# Side-chain chemistry at a minibinder interface with a DUF6508 protein

Aromatic rings and charged groups ask different things of a binding partner: the rings favor nonpolar cover, while the charges need water or a polar counterpart. The site considered here, on a DUF6508 domain-containing protein from Nitriliruptor, sets tryptophan and phenylalanine beside aspartate and arginine, and a 71-residue minibinder must accommodate both kinds. All structures and binding outcomes below are in silico predictions from a model, and none is measured.

Target sequence: MSETIAGNTGYLGYTGGWAPVCALIEPLERDEPDAIQRLLREAHRSGLVTSFDWPTWMTGRGRELSGHPEQIAGATLEECRRLLVAHVRRDRFVTGHLRAMIDGGEVPTILRRAAELTGNA

Starting binder sequence: QVPKLAVMDENGGIRSVKAEGSRRLSPDTRSFTFRYDDNEYEVTFDRFNPVQEVTLPDGKKIKVALIDDDW

Modelled complex:
């Protein structure tokens, strides 16, 4: 069930929603044209991008995860979602932020962990 | 409830700031007031420009966006 989380009639974040996003790992790593645009589109369509106080979260738990792939490898699915969203939101402020987080490996690491947790590996 | 704003300083640090007040000016435009470093500011967002730049009294610039951006 939910919480996993939330009664699944309206939110598809774990199973249906993560598959299209996780399918983008290799396109993102290969720097395929439009891969970042596709990531943004699929994350929004899947309901993964929601409003939350991401700047505050990034000073706490997000700080422990970001830059620490060994910590991301043990993250919960919701932590993966929040970290991805924080990077999507920060990209509004900093041109090239998502590209940098892909090139540095962080976005692929988040997505690989999410794929593992949702059976999309 | 009064929405929160994400504020990025000139060094790239981002923090959450609670807006003190808000109003809708038109279907596409919302205005917010907030405090930053003991000064009060007003910022106007529209649906096409969700991040706004504000110049502080000392000439430094910050960027501001809605955290709860239901346009």
């Amino acid at each position: 069930m939910s919480e996993t989380i939330a009664g699944n009639t309206g939110y598809l974040g774990y199973t249906g929603g993560w598959a299209p996003v996780c399918a983008l790992i290799e396109p993102l790593e290969r720097d395929e044209p439009d891969a970042i645009q596709r990531l943004l589109r699929e994350a929004h369509r899947s309901g993964l991008v929601t409003s939350f106080d991401w700047p505050t979260w990034m000073t706490g738990r997000g700080r422990e995860l970001s830059g620490h792939p060994e910590q991301i490898a043990g993250a919960t699915l919701e932590e993966c979602r929040r970290l991805l969203v924080a990077h999507v939101r920060r990209d509004r402020f900093v041109t090239g932020h998502l590209r940098a987080m892909i090139d540095g490996g962080e976005v692929p690491t988040i997505l690989r962990r999410a794929a593992e947790l949702t059976g999309n590996a | 409830q009064v929405p929160k704003l994400a504020v990025m300083d000139e060094n790239g640090g981002i923090r959450s700031v609670k807006a003190e007040g808000s109003r809708r000016l038109s279907p596409d435009t919302r205005s917010f007031t907030f405090r930053y470093d003991d000064n009060e500011y007003e910022v106007t967002f529209d649906r096409f420009n969700p991040v706004q730049e504000v110049t502080l009294p000392d000439g430094k610039k910050i960027k501001v966006a809605l955290i709860d951006d239901d346009w």

In the starting model, binder strands 1, 2 and 7 meet target Phe93, and strand 2 also reaches Trp54, Pro55 and Arg90. Polar contacts involve target Ser51, Asp53, Arg89 and Arg92. Each round applies substitutions to the running best, initially the starting design, and compares the variant with it.

## The binder strands and the target's aromatic patch

Round 1 introduces p.Ala6Asn/p.Met8Leu/p.Ile14Val. All three original residues lie against target Phe93, and Ile14 also touches Trp54, Pro55 and Arg90. Predicted binding is greatly reduced, and the model cannot place the binder reliably. Disrupted cover of Phe93 is a plausible cause, though no single substitution can be blamed.

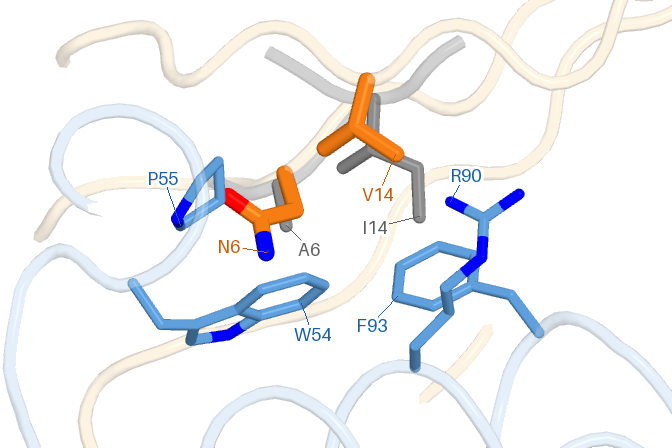
Binder p.Ile14Val and p.Ala6Asn overlaid on the earlier pose, with old side chains gray, new ones orange, and target Trp54, Pro55, Arg90 and Phe93 blue. Here and below, any dashes link polar atoms that lie close in one sampled model; the discussion ignores those that don't recur across predictions.

In round 2, p.Ile14Leu/p.Lys63Glu/p.Asp69Ser alters Ile14 again, along with Lys63, which rests on target Phe93 and hydrogen-bonds to its backbone, and Asp69, which forms salt bridges with target Arg89 and Arg92. The variant scores far below the running best and has no dependable pose. Glutamate cannot donate lysine's hydrogen bond and serine lacks aspartate's charge, so either loss may contribute, as may the leucine.

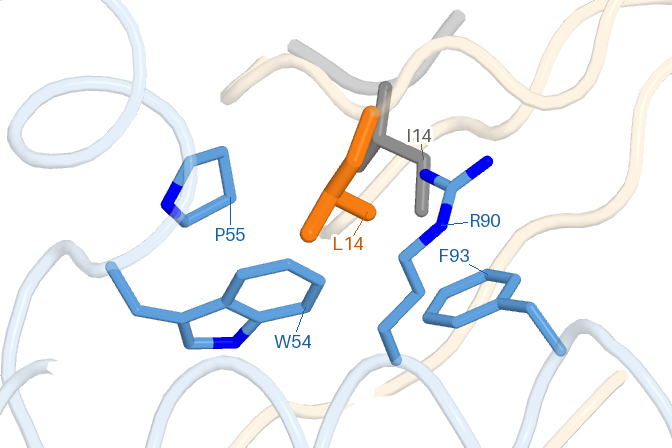
Binder p.Ile14Leu overlaid on the earlier pose, beside target Trp54, Pro55, Arg90 and Phe93.

Round 3 makes p.Glu40Val on strand 5, where the glutamate has no lasting contact with the target. The substitution is predicted to be neutral and is not kept. Valine also stays clear of the target, which probably explains the indifference.

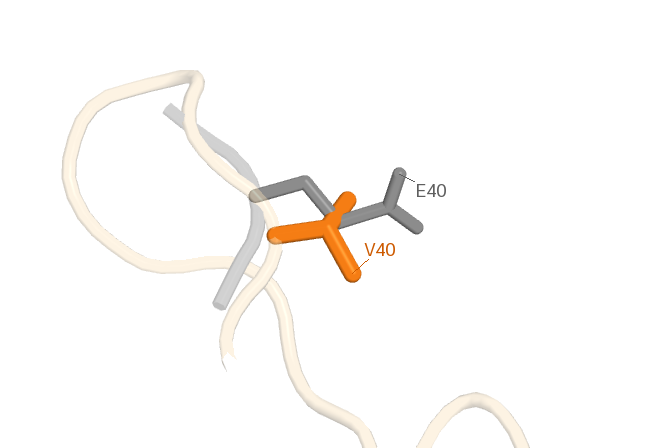
Binder p.Glu40Val, with no target residue near enough to draw.

Round 4, p.Ser16Lys, replaces a strand 2 serine that hydrogen-bonds to target Asp53 and touches Pro55. The modelled interaction gets much weaker, leaving the binder's placement uncertain. Lysine could in principle pair with aspartate, but its long chain may fit poorly where serine makes a short-range bond.

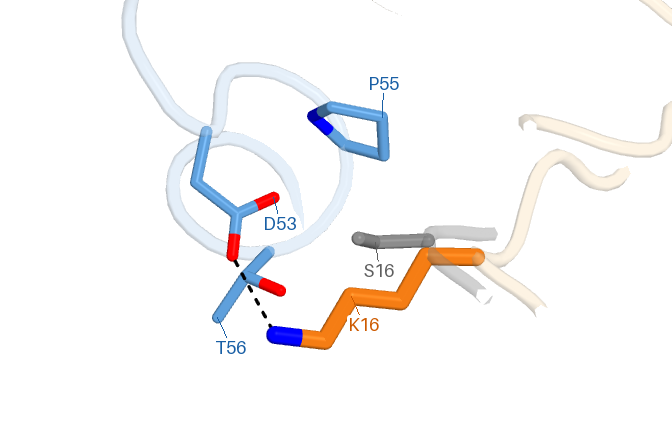
Binder p.Ser16Lys near target Asp53, Pro55 and Thr56.

Round 5 tests p.Ala65Pro on strand 7, where alanine contacts target Phe93. This is predicted to be strongly deleterious, and no convincing complex emerges. Proline removes a backbone NH and restricts the chain, so it likely distorts the strand or crowds the aromatic ring.

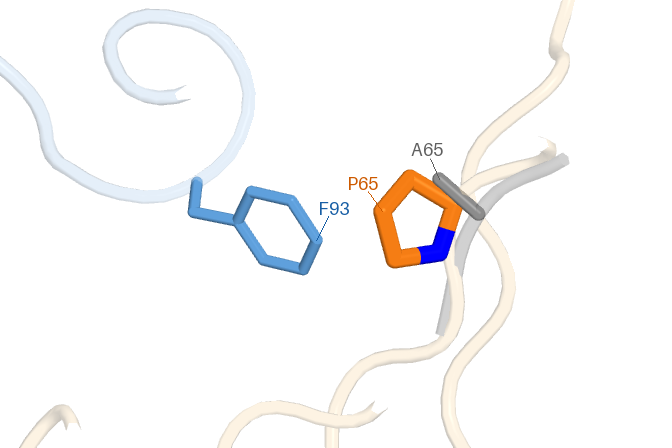
Binder p.Ala65Pro beside target Phe93.

## The binder's later loop and the edges of the patch

Round 6 combines p.Ile14Phe/p.Ser26Ala/p.Ile67Val. Ile14 sits on the aromatic patch, Ser26 is away from the interface, and loop residue Ile67 touches target Pro55 while its backbone bonds to target Ser51. Predicted binding is essentially unchanged, so the starting design remains. Phe14 keeps target Trp54, Arg90 and Phe93 but loses Pro55, and Val67 keeps only Pro55. Binder Gly12 loses its backbone bond to Arg90, while binder Ala6, Met8 and Asp68 gain contacts with Trp54, Val94 and Ser51, respectively. Gains and losses may roughly cancel.

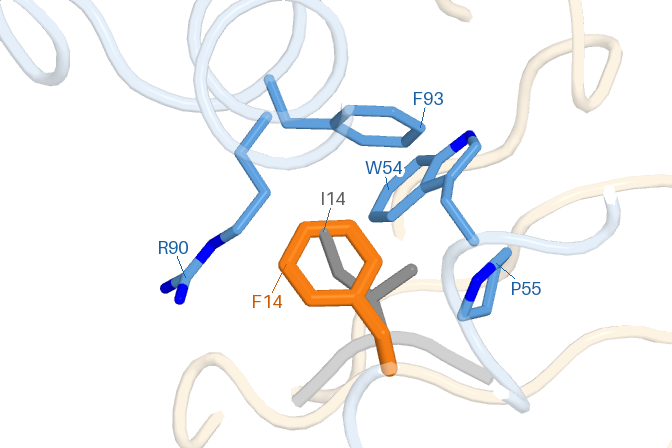
Binder p.Ile14Phe among target Trp54, Pro55, Arg90 and Phe93.

Round 7 applies p.Ala6Phe/p.Arg15Ala/p.Ile67Trp. Ala6 contacts target Phe93, Arg15 only grazes Pro55, and Ile67 meets Ser51 and Pro55. The set is predicted to destabilize the complex severely, and the binding geometry is unresolved. The added rings may overfill the interface, although neither is tested alone.

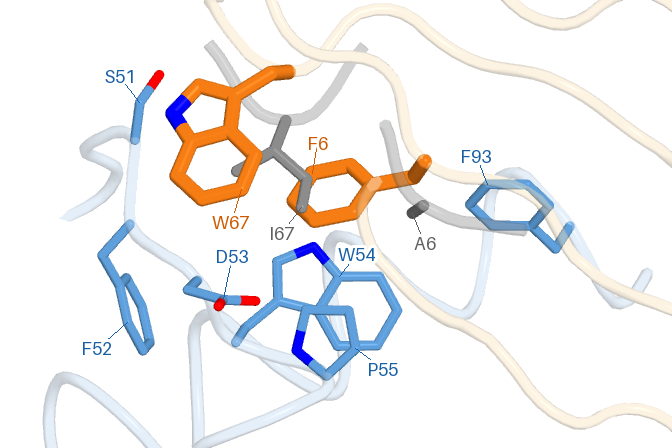
Binder p.Ile67Trp and p.Ala6Phe with target Ser51, Phe52, Asp53, Trp54, Pro55 and Phe93.

In round 8, p.Lys4Asn/p.Ile14Leu/p.Ala65Leu changes the lysine that forms a salt bridge with target Asp53 and two residues that cover Phe93. The variant falls far below the running best, without a trustworthy pose. Crowding by Leu65 is one possible reason, but the other substitutions confound it.

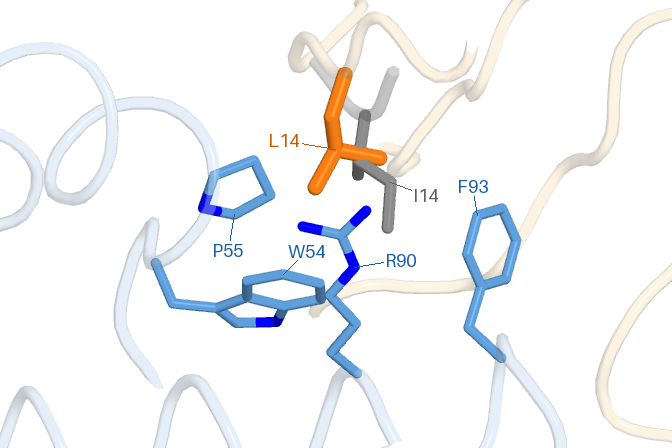
Binder p.Ile14Leu against target Trp54, Pro55, Arg90 and Phe93.

## The binder's N-terminal segment and its neighbors

Round 9 makes p.Val2Leu at a loop position with no persistent target contact. The modelled interaction is about as strong as before, and the substitution is dropped. Leucine likewise finds no partner on the target.

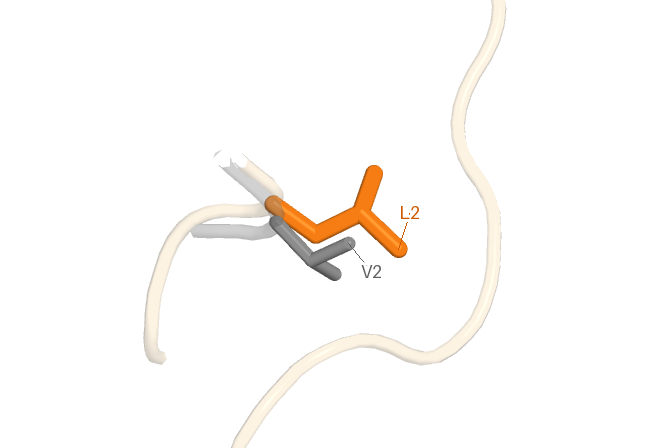
Binder p.Val2Leu, with no target residue within drawing range.

Round 10 introduces p.Lys4Leu/p.Gly21Ser/p.Phe45Leu. Of the old residues, only Lys4 engages the target, through its salt bridge with Asp53. Predicted binding is improved, and all three substitutions enter the running best. Leu4 lies against Asp53, while Ser21 and Leu45 remain off the interface. Binder Met8 gains target Val94 and binder Asp68 gains target Ser51, to which Ile67 no longer bonds. The salt bridge thus appears dispensable, perhaps because exposed ion pairs contribute little in water, but the gain could equally come from effects on the binder's fold.

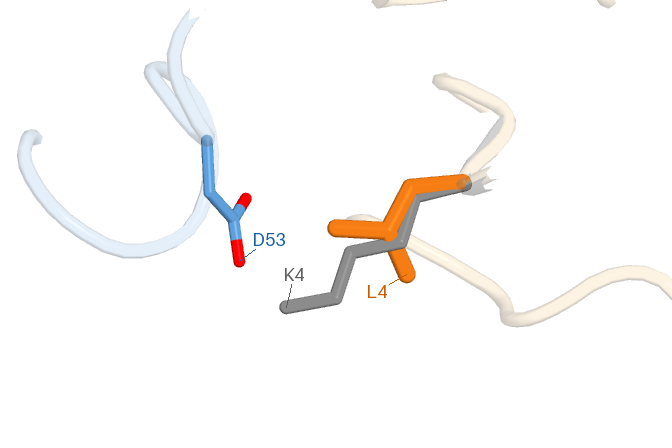
Binder p.Lys4Leu next to target Asp53.

Round 11 tries p.Ala6Leu/p.Met8Leu/p.Ile67Phe, where the existing residues touch target Phe93, Phe93 and Val94, and Pro55, respectively. The modelled interaction becomes far weaker, and no pose is well supported. As in round 7, positions 6 and 67 both grow, suggesting limited room, though Leu8 may also contribute.

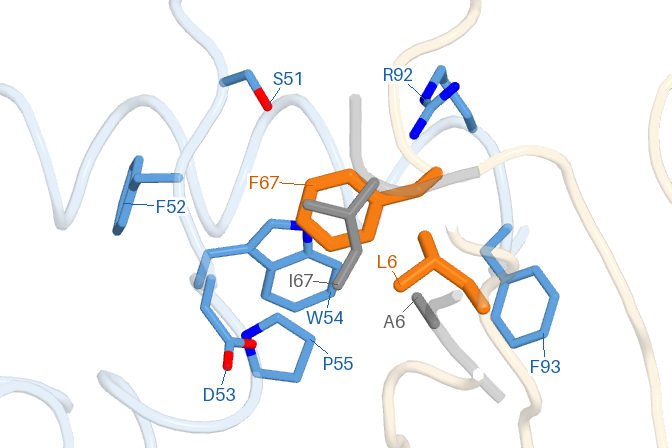
Binder p.Ile67Phe and p.Ala6Leu with target Ser51, Phe52, Asp53, Trp54, Pro55, Arg92 and Phe93.

Round 12 is p.Leu4His/p.Ile14Leu/p.Ser16Arg. Leu4 touches target Asp53, Ile14 spans the aromatic patch, and Ser16 now hydrogen-bonds to target Asp53 and Thr56 while touching Pro55. The variant scores below the running best. His4 leaves the target, Leu14 retains only Trp54 and Phe93, and Arg16 forms a salt bridge with Asp53. Binder Ala6 gains Trp54, Met8 gains Arg90, and the Leu66 backbone bonds to Arg92. Even with the ion pair formed, the set is unfavorable, consistent with a preference for a small residue at position 16.

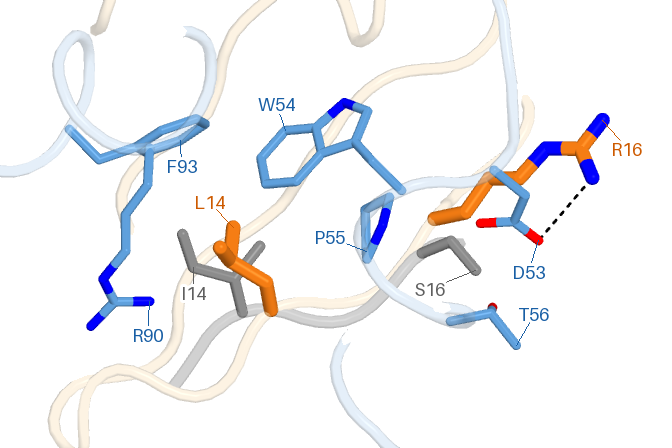
Binder p.Ile14Leu and p.Ser16Arg with target Asp53, Trp54, Pro55, Thr56, Arg90 and Phe93.

## Around target Trp54, Arg92 and Phe93

Round 13 isolates p.Ala6Asn, replacing the methyl group that rests on target Phe93. It is predicted to be highly deleterious. Asn6 touches Trp54 and Phe93 and hydrogen-bonds to Trp54. Binder Leu66 bonds to target Arg92, and Ile67 gains Phe52 and Trp54, but Met8 loses Val94, and both Ile14 and Ser16 lose Pro55. The larger residue seems to shift the binder, which fits the poor predictions for variants containing Phe6 or Leu6.

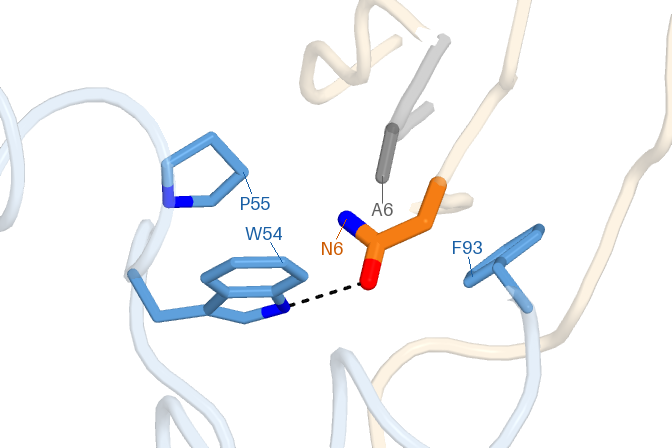
Binder p.Ala6Asn near target Trp54, Pro55 and Phe93.

Round 14 places p.Ile14Arg where isoleucine contacts target Trp54, Pro55, Arg90 and Phe93. Predicted binding is sharply reduced, and the model settles on no reliable arrangement. A positive charge is probably costly among nonpolar groups and next to Arg90.

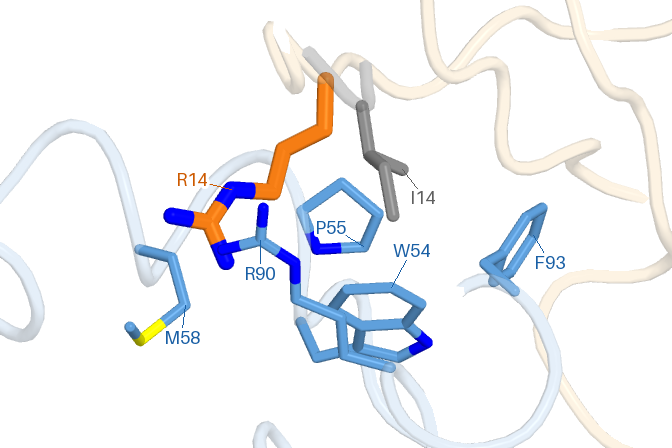
Binder p.Ile14Arg with target Trp54, Pro55, Met58, Arg90 and Phe93.

Round 15 makes p.Val51Trp in a binder loop, where valine touches target Arg92 and Phe93. The modelled interaction gets weaker. Trp51 keeps Phe93 but trades packing on Arg92 for a hydrogen bond to its backbone, and the binder's Ile67 backbone bonds to target Trp54. These bonds apparently do not make up for the fit of the compact valine.

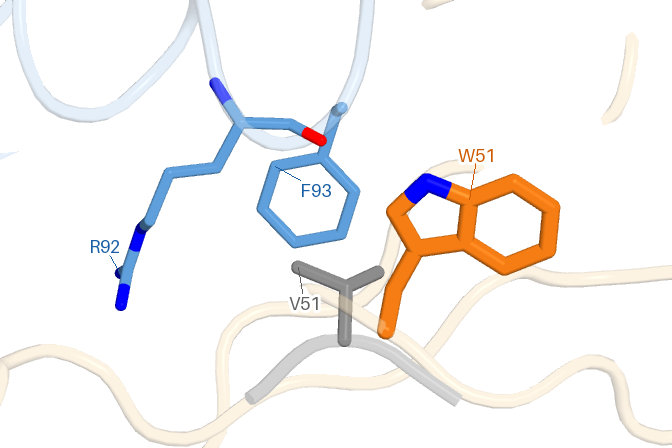
Binder p.Val51Trp beside target Arg92 and Phe93.

Round 16 tests p.Ile14Met, again replacing the isoleucine that touches target Trp54, Pro55, Arg90 and Phe93. The substitution is predicted to stabilize the complex and joins the running best. Met14 contacts only Trp54 and Phe93, while binder Ala6 gains Trp54, Met8 gains Arg90, and the Leu66 backbone bonds to Arg92. A flexible, unbranched chain may settle more easily against the rings. The same contacts accompany Leu14 in round 12, however, so contacts alone do not explain the benefit.

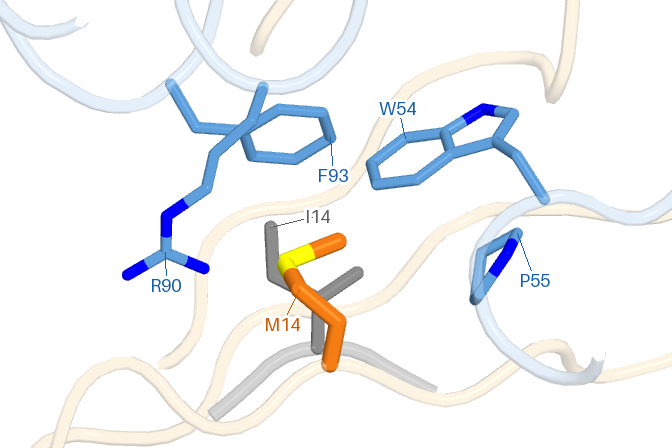
Binder p.Ile14Met among target Trp54, Pro55, Arg90 and Phe93.

## The binder loops and the periphery

Round 17 combines p.Pro50Leu/p.Ala65Gly/p.Ile67Val. Pro50 has no regular target contact, Ala65 rests on target Phe93, and Ile67 touches Pro55, its backbone now bonding to Trp54 and Arg92. The set is predicted to be beneficial and is carried forward. Leu50 reaches Arg92, Gly65 only brushes Phe93, and Val67 keeps Pro55 and the Trp54 bond. The backbone bonds from binder positions 66 and 67 to Arg92 disappear. Leucine may cover the arginine's aliphatic stem while the smaller residues ease crowding, but their shares cannot be separated.

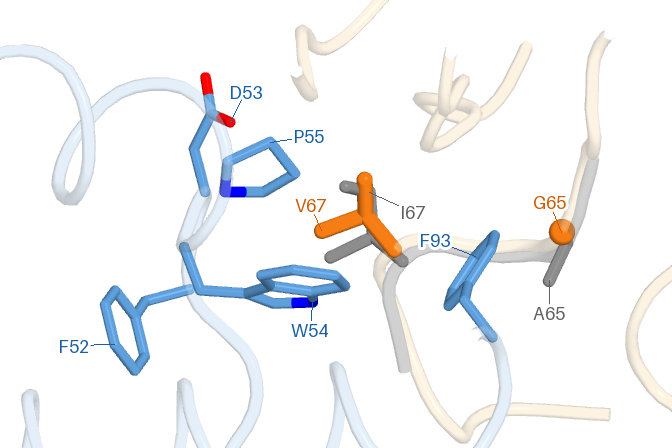
Binder p.Ile67Val and p.Ala65Gly with target Phe52, Asp53, Trp54, Pro55 and Phe93.

Round 18 makes p.Glu20Leu on strand 3, where glutamate does not consistently touch the target. The variant scores level with the running best and is set aside. Leucine makes no contact either, so its hydrophobicity presumably goes unused.

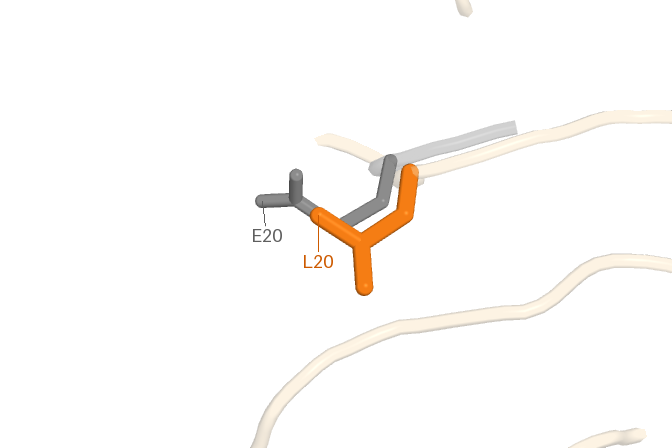
Binder p.Glu20Leu, with no target residue close enough to show.

Round 19 introduces p.Leu4Tyr/p.Val51Ala/p.Asp68Phe. Leu4 touches target Asp53, Val51 touches Arg92 and Phe93, and Asp68 hydrogen-bonds to target Ser51. Predicted binding is greatly reduced. Tyr4 loses the target, Ala51 keeps Phe93 but meets Arg92 through a bond between backbones, and Phe68 lies against target Ser51 and Phe52 without the hydrogen bond. Each substitution gives up an existing interaction, and any could contribute.

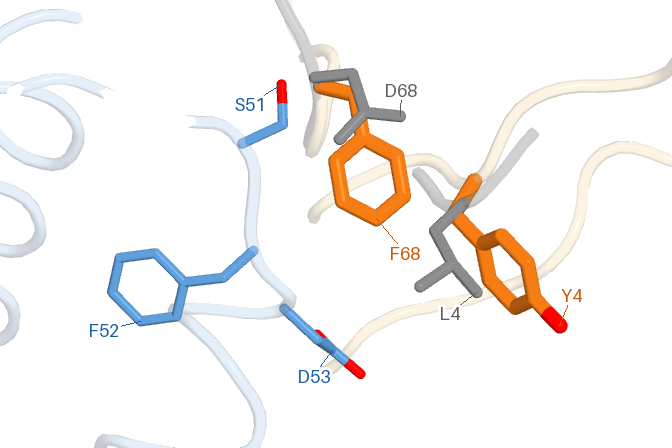
Binder p.Asp68Phe and p.Leu4Tyr near target Ser51, Phe52 and Asp53.

## The interface as a whole

The overall best is the round 17 design, p.Lys4Leu/p.Ile14Met/p.Gly21Ser/p.Phe45Leu/p.Pro50Leu/p.Ala65Gly/p.Ile67Val relative to the start. Its predicted binding is much improved, and its interface is modelled with confidence.

Final binder sequence: QVPLLAVMDENGGMRSVKAESSRRLSPDTRSFTFRYDDNEYEVTLDRFNLVQEVTLPDGKKIKVGLVDDDW

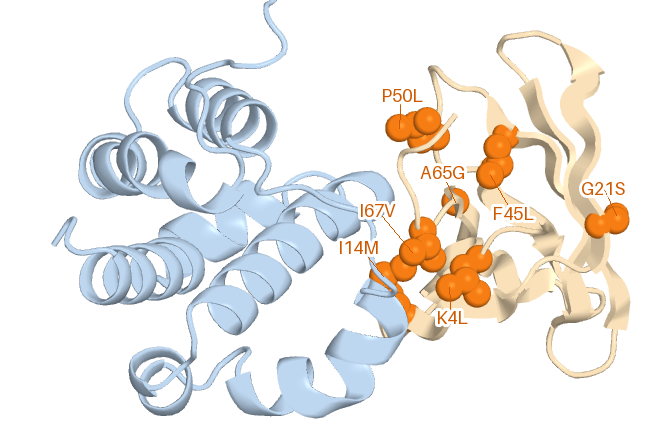
The final complex, with the target pale blue, the binder pale orange, and side chains that differ from the start as orange spheres.

The predictions favor close nonpolar cover of target Trp54 and Phe93. This means alanine at binder position 6 and methionine at 14, both supported by single substitutions, with Met8 extending the cover to target Arg90 and Val94. Small residues suit position 65, and valine at 67 rests on target Pro55. Leu50 and Val51 meet target Arg92, and Leu4 meets Asp53, though both leucines are supported only in combination.

Around this core, the favored design keeps binder Ser16 bonded to target Asp53, Asp68 to Ser51, Lys63 to the Phe93 backbone and the Gly12 backbone to Arg90, with Asp69 paired to Arg89 and Arg92. Of these, only Ser16 is tested alone.

The predictions disfavor asparagine at binder position 6, arginine at 14, long cationic residues at 16, tryptophan at 51 and proline at 65. With less certainty, they also disfavor leucine at 8 or 14 and added bulk at 6, 65 or 67. Extra hydrogen bonds or salt bridges do not by themselves improve predicted binding, and a close fit to the target's aromatic patch appears to matter more.